Mutating a nanobody against the FAD assembly factor SdhE

A helix-borne methionine, surrounded by nanobody side chains in the starting model, was the landmark of this site on SdhE, an FAD assembly factor from Alphaproteobacteria. All structures and outcomes here were computed rather than measured, so every statement about binding is a prediction.

Target sequence: MTVIPDSPDVVLRPKQKAVLFRAMRRTMSEVERIMQRFIAQELVHMDDVACDRFSELLNQSDADLWDWLTGIKTPPVSVNREDLHRLERYRRE

Starting nanobody: QVQLQESGGGSVQAGGSLKLSCAASGRTSSIVMMGWFRQAPGQDREFVATIFRDGDKIYADSVKGRFTISRDNAKNTGYLQMNSLKPEDTAVYYCAALVLRRGGPSSAPFYWGQGTQVTVSS

This is the structural model for those sequences.
Amino acid sequence: MTVIPDSPDVVLRPKQKAVLFRAMRRTMSEVERIMQRFIAQELVHMDDVACDRFSELLNQSDADLWDWLTGIKTPPVSVNREDLHRLERYRRE
Amino acid sequence: QVQLQESGGGSVQAGGSLKLSCAASGRTSSIVMMGWFRQAPGQDREFVATIFRDGDKIYADSVKGRFTISRDNAKNTGYLQMNSLKPEDTAVYYCAALVLRRGGPSSAPFYWGQGTQVTVSS
Repeated sequence: MTVIPDSPDVVLRPKQKAVLFRAMRRTMSEVERIMQRFIAQELVHMDDVACDRFSELLNQSDADLWDWLTGIKTPPVSVNREDLHRLERYRRE
Repeated sequence: QVQLQESGGGSVQAGGSLKLSCAASGRTSSIVMMGWFRQAPGQDREFVATIFRDGDKIYADSVKGRFTISRDNAKNTGYLQMNSLKPEDTAVYYCAALVLRRGGPSSAPFYWGQGTQVTVSS
């Protein structure tokens, strides 16, 4: 048996924990799936500036996020469109 | 890759205590946090508590001061001590683990237990 060290491969910074906390508190299955894929692919590489932007975006309701990601509603100008496009990538298989 | 097994659920009267356990097996070195969620019939799943590998803890407001999350790294087991239980704490409690690696996995990073029922009678 190879003894794997107890040290984790990843140690999250406080702002990464904040993004994670917001991402994992979703109530819509479709949004939850997007967040799980986003976390798996992006969280470990995010710097603090990106974390701050995404924490603010993820404070939005699941209904609003879903409507914007699907194009049912136009997002307000205060919402960063590039960040929305990053999330939309994970909407499709 | 990671399996979670919950235990410790049951029935108690209001004011009582229960301790839930979540034993993790498999590639546990990749777990960055373990946590608990709960779901009552007809309700959305609700966050309860999480503990990060570095020991940071987060609690839902509804359980602060009554619930304590902890972990035993040697046993790869998380615990949720639930004191001063109320009927509104009645739910199925799910253990969850988040797995992240620097190489970026292509699969879903969350693993869930099967759930354990907690019933609090008035």

Numbering is sequential along each chain, with no antibody scheme, and all mutations are in the binder. The methionine, target M24, initially touched binder M33, F37, F47, T50 and F110. CDR2 gathered around target K17, while CDR3 covered a largely hydrophobic patch that included target I39 and V44. The starting design served as the current lead until a variant replaced it.

1. D56Q/P109I/F110Y changed a CDR2 aspartate paired with target K17, a CDR3 proline against target Q36 and A40, and its neighbour against target M24, Q36 and I39. The variant scored below the start and was dropped. The nanobody bound differently in the model: Q56 hydrogen-bonded to target R33, I109 grazed target V10, and Y110 met target L12 and V44 while pairing backbones with V10. The new arrangement was presumably a poorer fit, but no single mutation could be blamed.

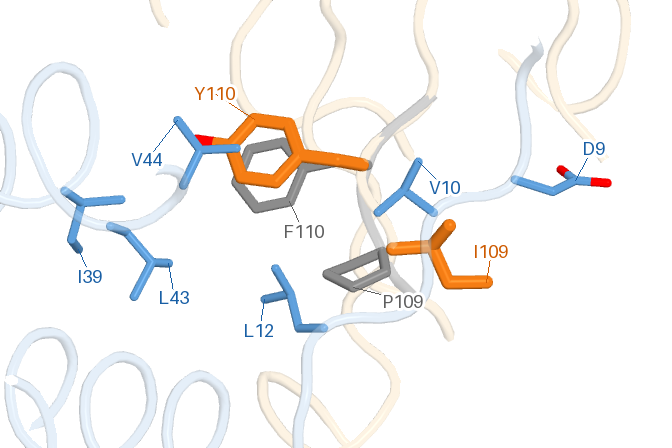
F110Y and P109I near target V10, L12 and V44, with the old binder laid onto the new pose (old side chains gray, new ones orange, target residues blue). In every panel, a dashed line is a polar contact in that particular model; the text goes by what most predictions agree on, which may be fewer bonds.

2. F52D/D56Y/L100F replaced CDR2 residues that contacted target K17, along with a CDR3 leucine lying against target V10, L12, I39 and V44. The combination was predicted to be strongly deleterious. No reliable pose emerged, so contacts could not explain the result.

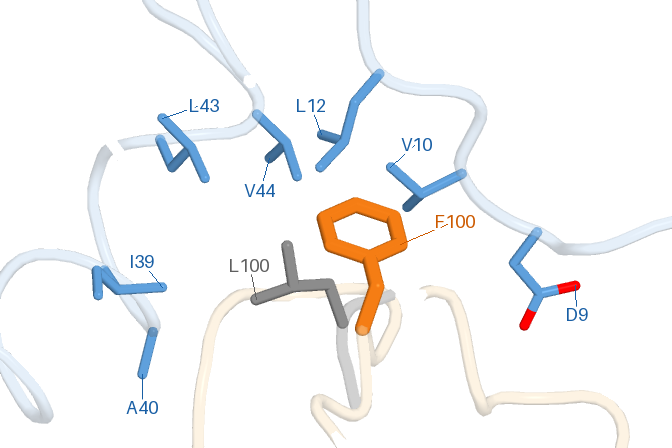
L100F beside target V10, L12, I39 and V44, with the variant laid onto the earlier design's pose.

3. A108L enlarged a CDR3 alanine that had no consistent contact with the target. It outperformed the start in silico and became the current lead. L108 settled against target L43 and V44 and formed a backbone hydrogen bond with target A40. The pose shifted, adding hydrogen bonds from binder D44 to target S29 and from the binder S106 backbone to target H45, while binder L100 left target I39 and V44. Leucine probably anchored the loop on a hydrophobic surface beyond alanine's reach.

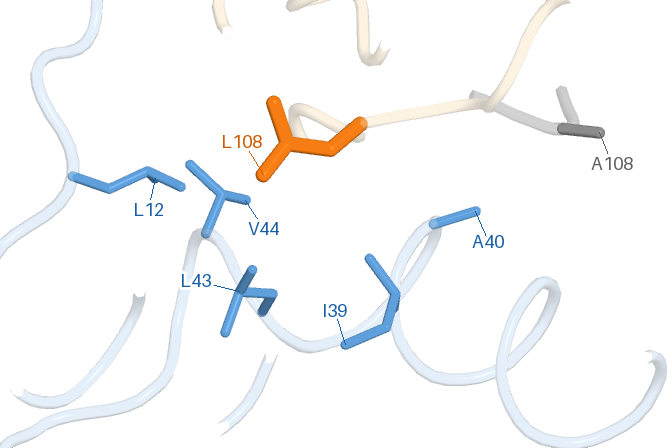
A108L near target A40, L43 and V44, with the old binder laid onto the new pose.

4. F110W put a larger ring at a CDR3 position that now touched target Q36 and I39. It was predicted to be harmful, and F110 stayed. W110 contacted only Q36, and the pose moved again, undoing the hydrogen bonds gained with A108L. In this background, the indole apparently could not fit without displacing the loop.

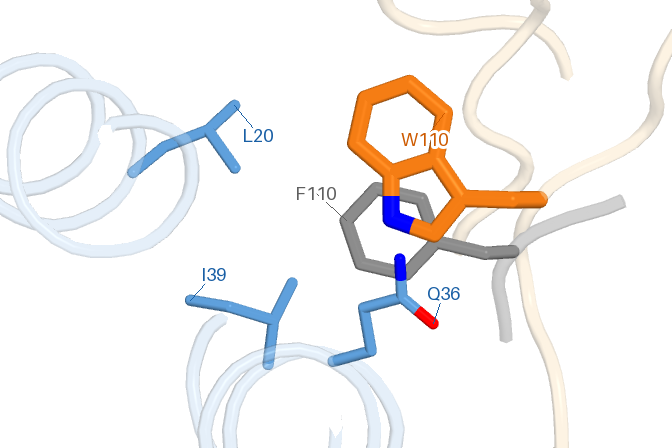
F110W with target L20, Q36 and I39.

5. S107T added a methyl group to a CDR3 serine that only brushed target A40, Q41 and V44. The variant scored above the current lead and replaced it. T107 touched the same residues just as lightly, leaving the gain unexplained by contacts. Its branched side chain may have steadied the loop.

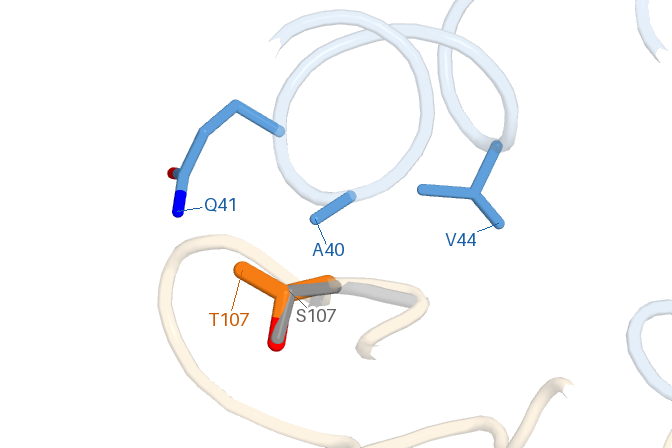
S107T beside target A40, Q41 and V44.

6. R53E/P109Q/F110L altered a CDR2 arginine on target V10, the proline skimming target A40, and the ring on target Q36 and I39. It underperformed in silico. E53 and Q109 made only glancing contacts, and L110 touched target M24 and Q36. Target I39 lost contact with both position 110 and binder L98, a plausible cost, though one inseparable from the charge reversal at 53.

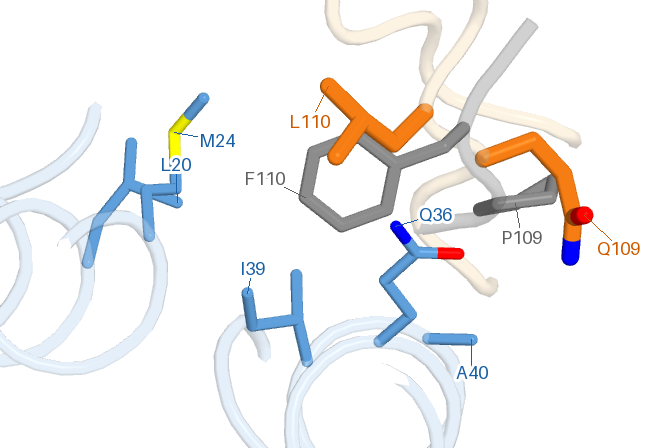
F110L and P109Q near target M24, Q36, I39 and A40.

7. L100V shortened the CDR3 leucine, which by now rested on target D9 and V10. This variant scored far below the current lead. V100 kept only V10, and elsewhere binder F47 lost target M24 and binder L108 lost target L43. Valine's shorter reach and branching near the backbone may have disturbed CDR3, although the contacts only partly explained so large a drop.

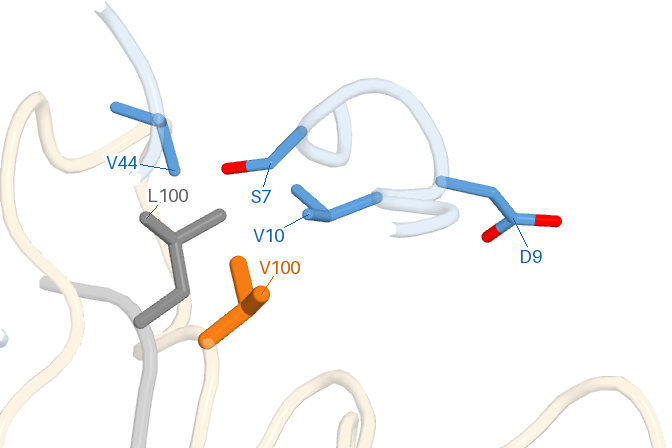
L100V with target S7, D9, V10 and V44.

8. R53W exchanged the CDR2 arginine on target V10 for a bulky aromatic. The mutation was predicted to be deleterious. W53 lay on target P8 instead, and binder V32 also lost V10. A flexible, positive side chain probably suited this aspartate-bearing target loop better than a rigid ring.

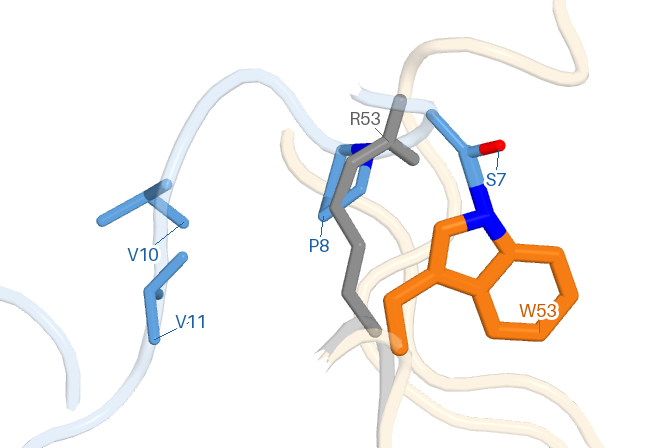
R53W beside target S7, P8, V10 and V11.

9. F52D placed a charge where a CDR2 phenylalanine had nestled against target L12, K17 and L20. It underperformed by a wide margin in silico. D52 formed a salt bridge with K17 but gave up the leucines, and the pose shifted, bringing binder D44 near the like-charged target E30. An ion pair apparently could not replace the hydrophobic packing, which may also have mattered in variant 2.

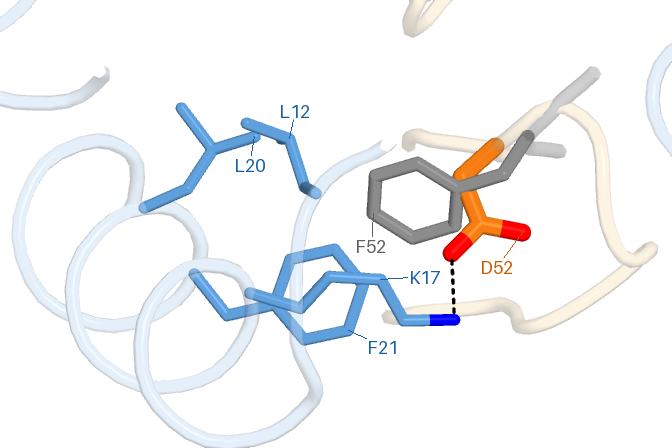
F52D among target L12, K17, L20 and F21.

10. L100K swapped the leucine on target D9 and V10 for a long, positive side chain. It scored below the current lead. K100 reached target S7 and P8, hydrogen-bonding to S7 rather than pairing with D9. As with valine, the binder lost contacts elsewhere, here including F52 on target L20. The new polar contacts probably did not repay leaving the nonpolar V10.

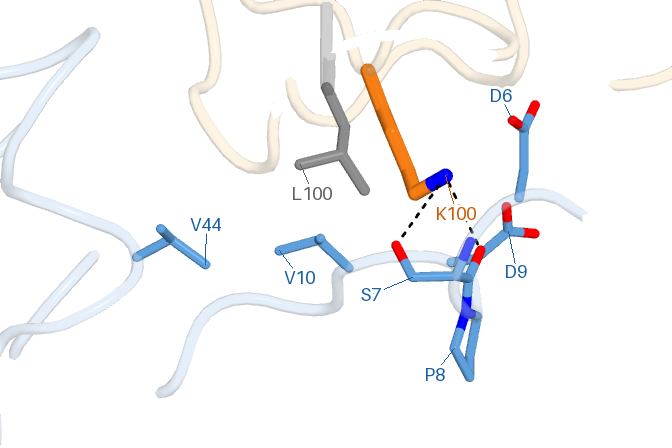
L100K near target S7, P8, D9 and V10.

11. I58M/L100F/F110W changed a CDR2 isoleucine on target F21, the leucine on target D9 and V10, and the phenylalanine on target Q36 and I39. The set was predicted to be beneficial and was carried forward. M58 touched target K17 as well as F21, and F100 bridged target V10 and V44. W110 lay among target L20, M24, Q36 and I39, hydrogen-bonding to the Q36 backbone. Since F110W alone had hurt in variant 4, its fit probably depended on the accompanying mutations or on T107. None could be credited separately.

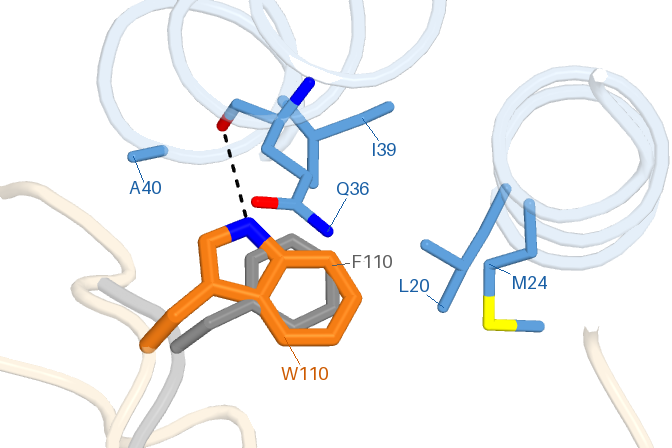
F110W with target L20, M24, Q36, I39 and A40.

12. D56E lengthened the CDR2 acid that paired with target K17. It was predicted to be neutral and was not kept. E56 preserved the salt bridge, while binder M58 slipped off K17. The position seemed to have room for an extra methylene.

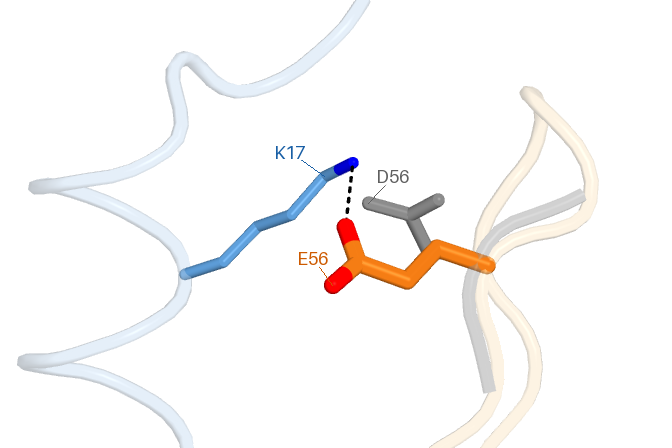
D56E beside target K17.

13. D54M/S106Q/W110N replaced a CDR2 aspartate that touched target V11 and paired with K17, a CDR3 serine whose backbone bonded to target H45, and the tryptophan between target L20, M24, Q36 and I39. The variant was predicted to be very harmful, and it could not be placed with confidence. Losing the large ring was one plausible cause, but the mutations were not separated.

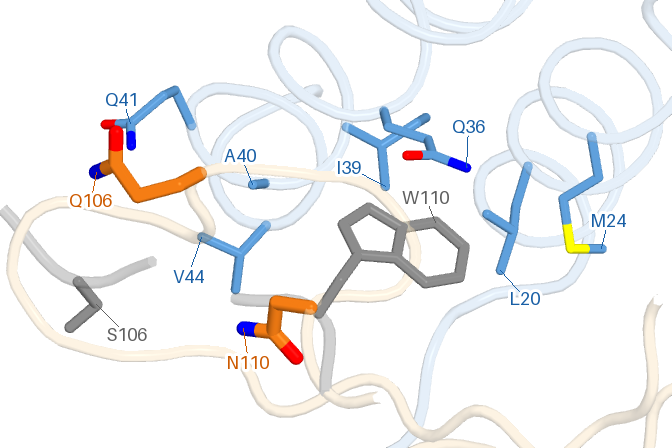
W110N and S106Q near target M24, Q36, I39 and V44, with the variant laid onto the earlier design's pose.

14. P109F substituted an aromatic for the CDR3 proline that grazed target A40. It scored about level with the current lead, which was retained. F109 found no lasting partner, suggesting that this side chain contributed little. Binder R53 gained contacts with target D6 and V10, to no evident benefit.

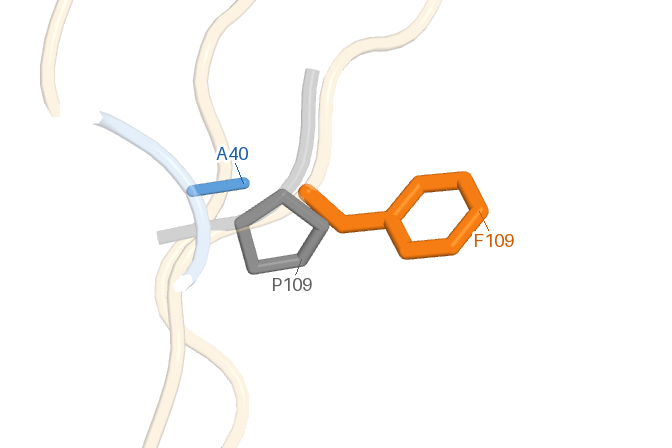
P109F near target A40.

15. D56Q removed the charge from the aspartate paired with target K17. The mutation was predicted to be harmless, but offered no gain and was left out. Q56 hydrogen-bonded to K17, which may have sufficed with binder D54 still supplying a salt bridge. This hinted that the CDR3 mutations drove the loss in variant 1, although the background differed.

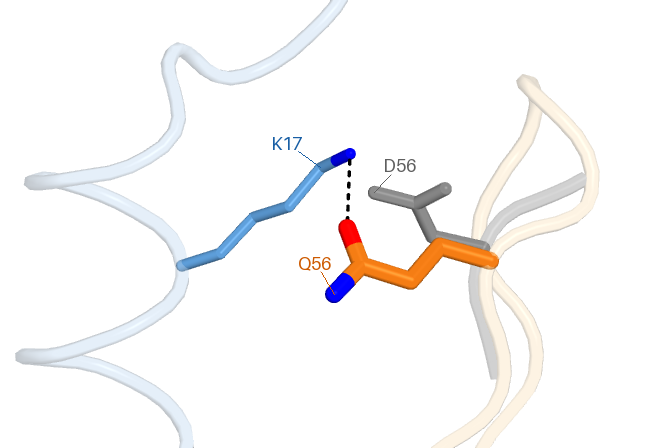
D56Q beside target K17.

16. V32L/D56T/L98F changed a CDR1 valine on target V10 and L12, the same aspartate at target K17, and a CDR3 leucine on target L20 and I39. It fell far below the current lead in silico. L32 kept only V10, T56 hydrogen-bonded to K17, and F98 retained the leucine's partners. Binder D54 lost target V11, and binder M58 lost target K17. Given the tolerance at 56, crowding at 32 or 98 seemed the likelier cause.

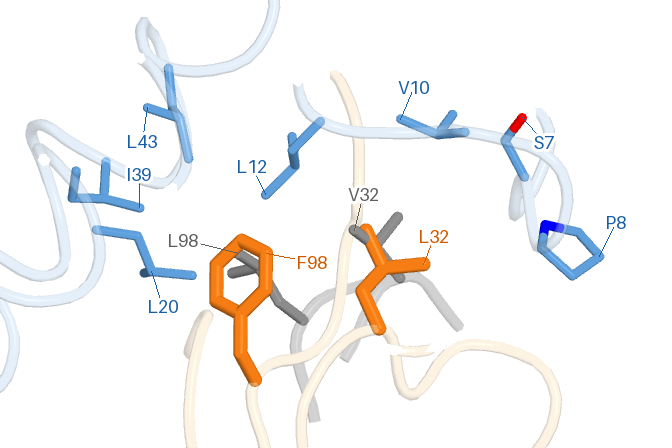
L98F and V32L near target V10, L12, L20 and I39.

The best design overall was variant 11, which carried I58M/L100F/S107T/A108L/F110W and scored far above the start in the predictions.

Final nanobody: QVQLQESGGGSVQAGGSLKLSCAASGRTSSIVMMGWFRQAPGQDREFVATIFRDGDKMYADSVKGRFTISRDNAKNTGYLQMNSLKPEDTAVYYCAALVFRRGGPSTLPWYWGQGTQVTVSS

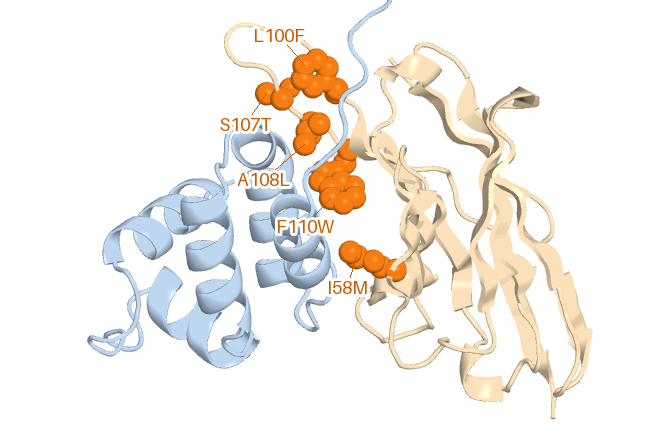
The final complex, with the target pale blue, the binder pale orange and side chains that differ from the start as orange spheres.

For this target, the predictions favored a hydrophobic CDR3: leucine at 108 against target L43 and V44, leucine at 98 against target L20 and I39, a large nonpolar residue at 100 near target V10, and an aromatic at 110 near target M24 and I39. F100 and W110 were favored as a set with M58, and threonine was preferred to serine at 107 despite little contact. In CDR2, they favored phenylalanine at 52 on the target's leucines, arginine at 53 by its acidic loop, and polar partners for target K17, with D54 retained and aspartate, glutamate or glutamine at 56. Binder F37, F47 and T50 covered target M24 in the final model but were never varied.

The predictions argued against aspartate at 52, tryptophan at 53, and valine or lysine at 100. Less directly, they also disfavored removing the ring at 110 or enlarging 32 and 98 together. At both 52 and 100, keeping hydrophobic packing was favored over trading it for a new salt bridge or hydrogen bond.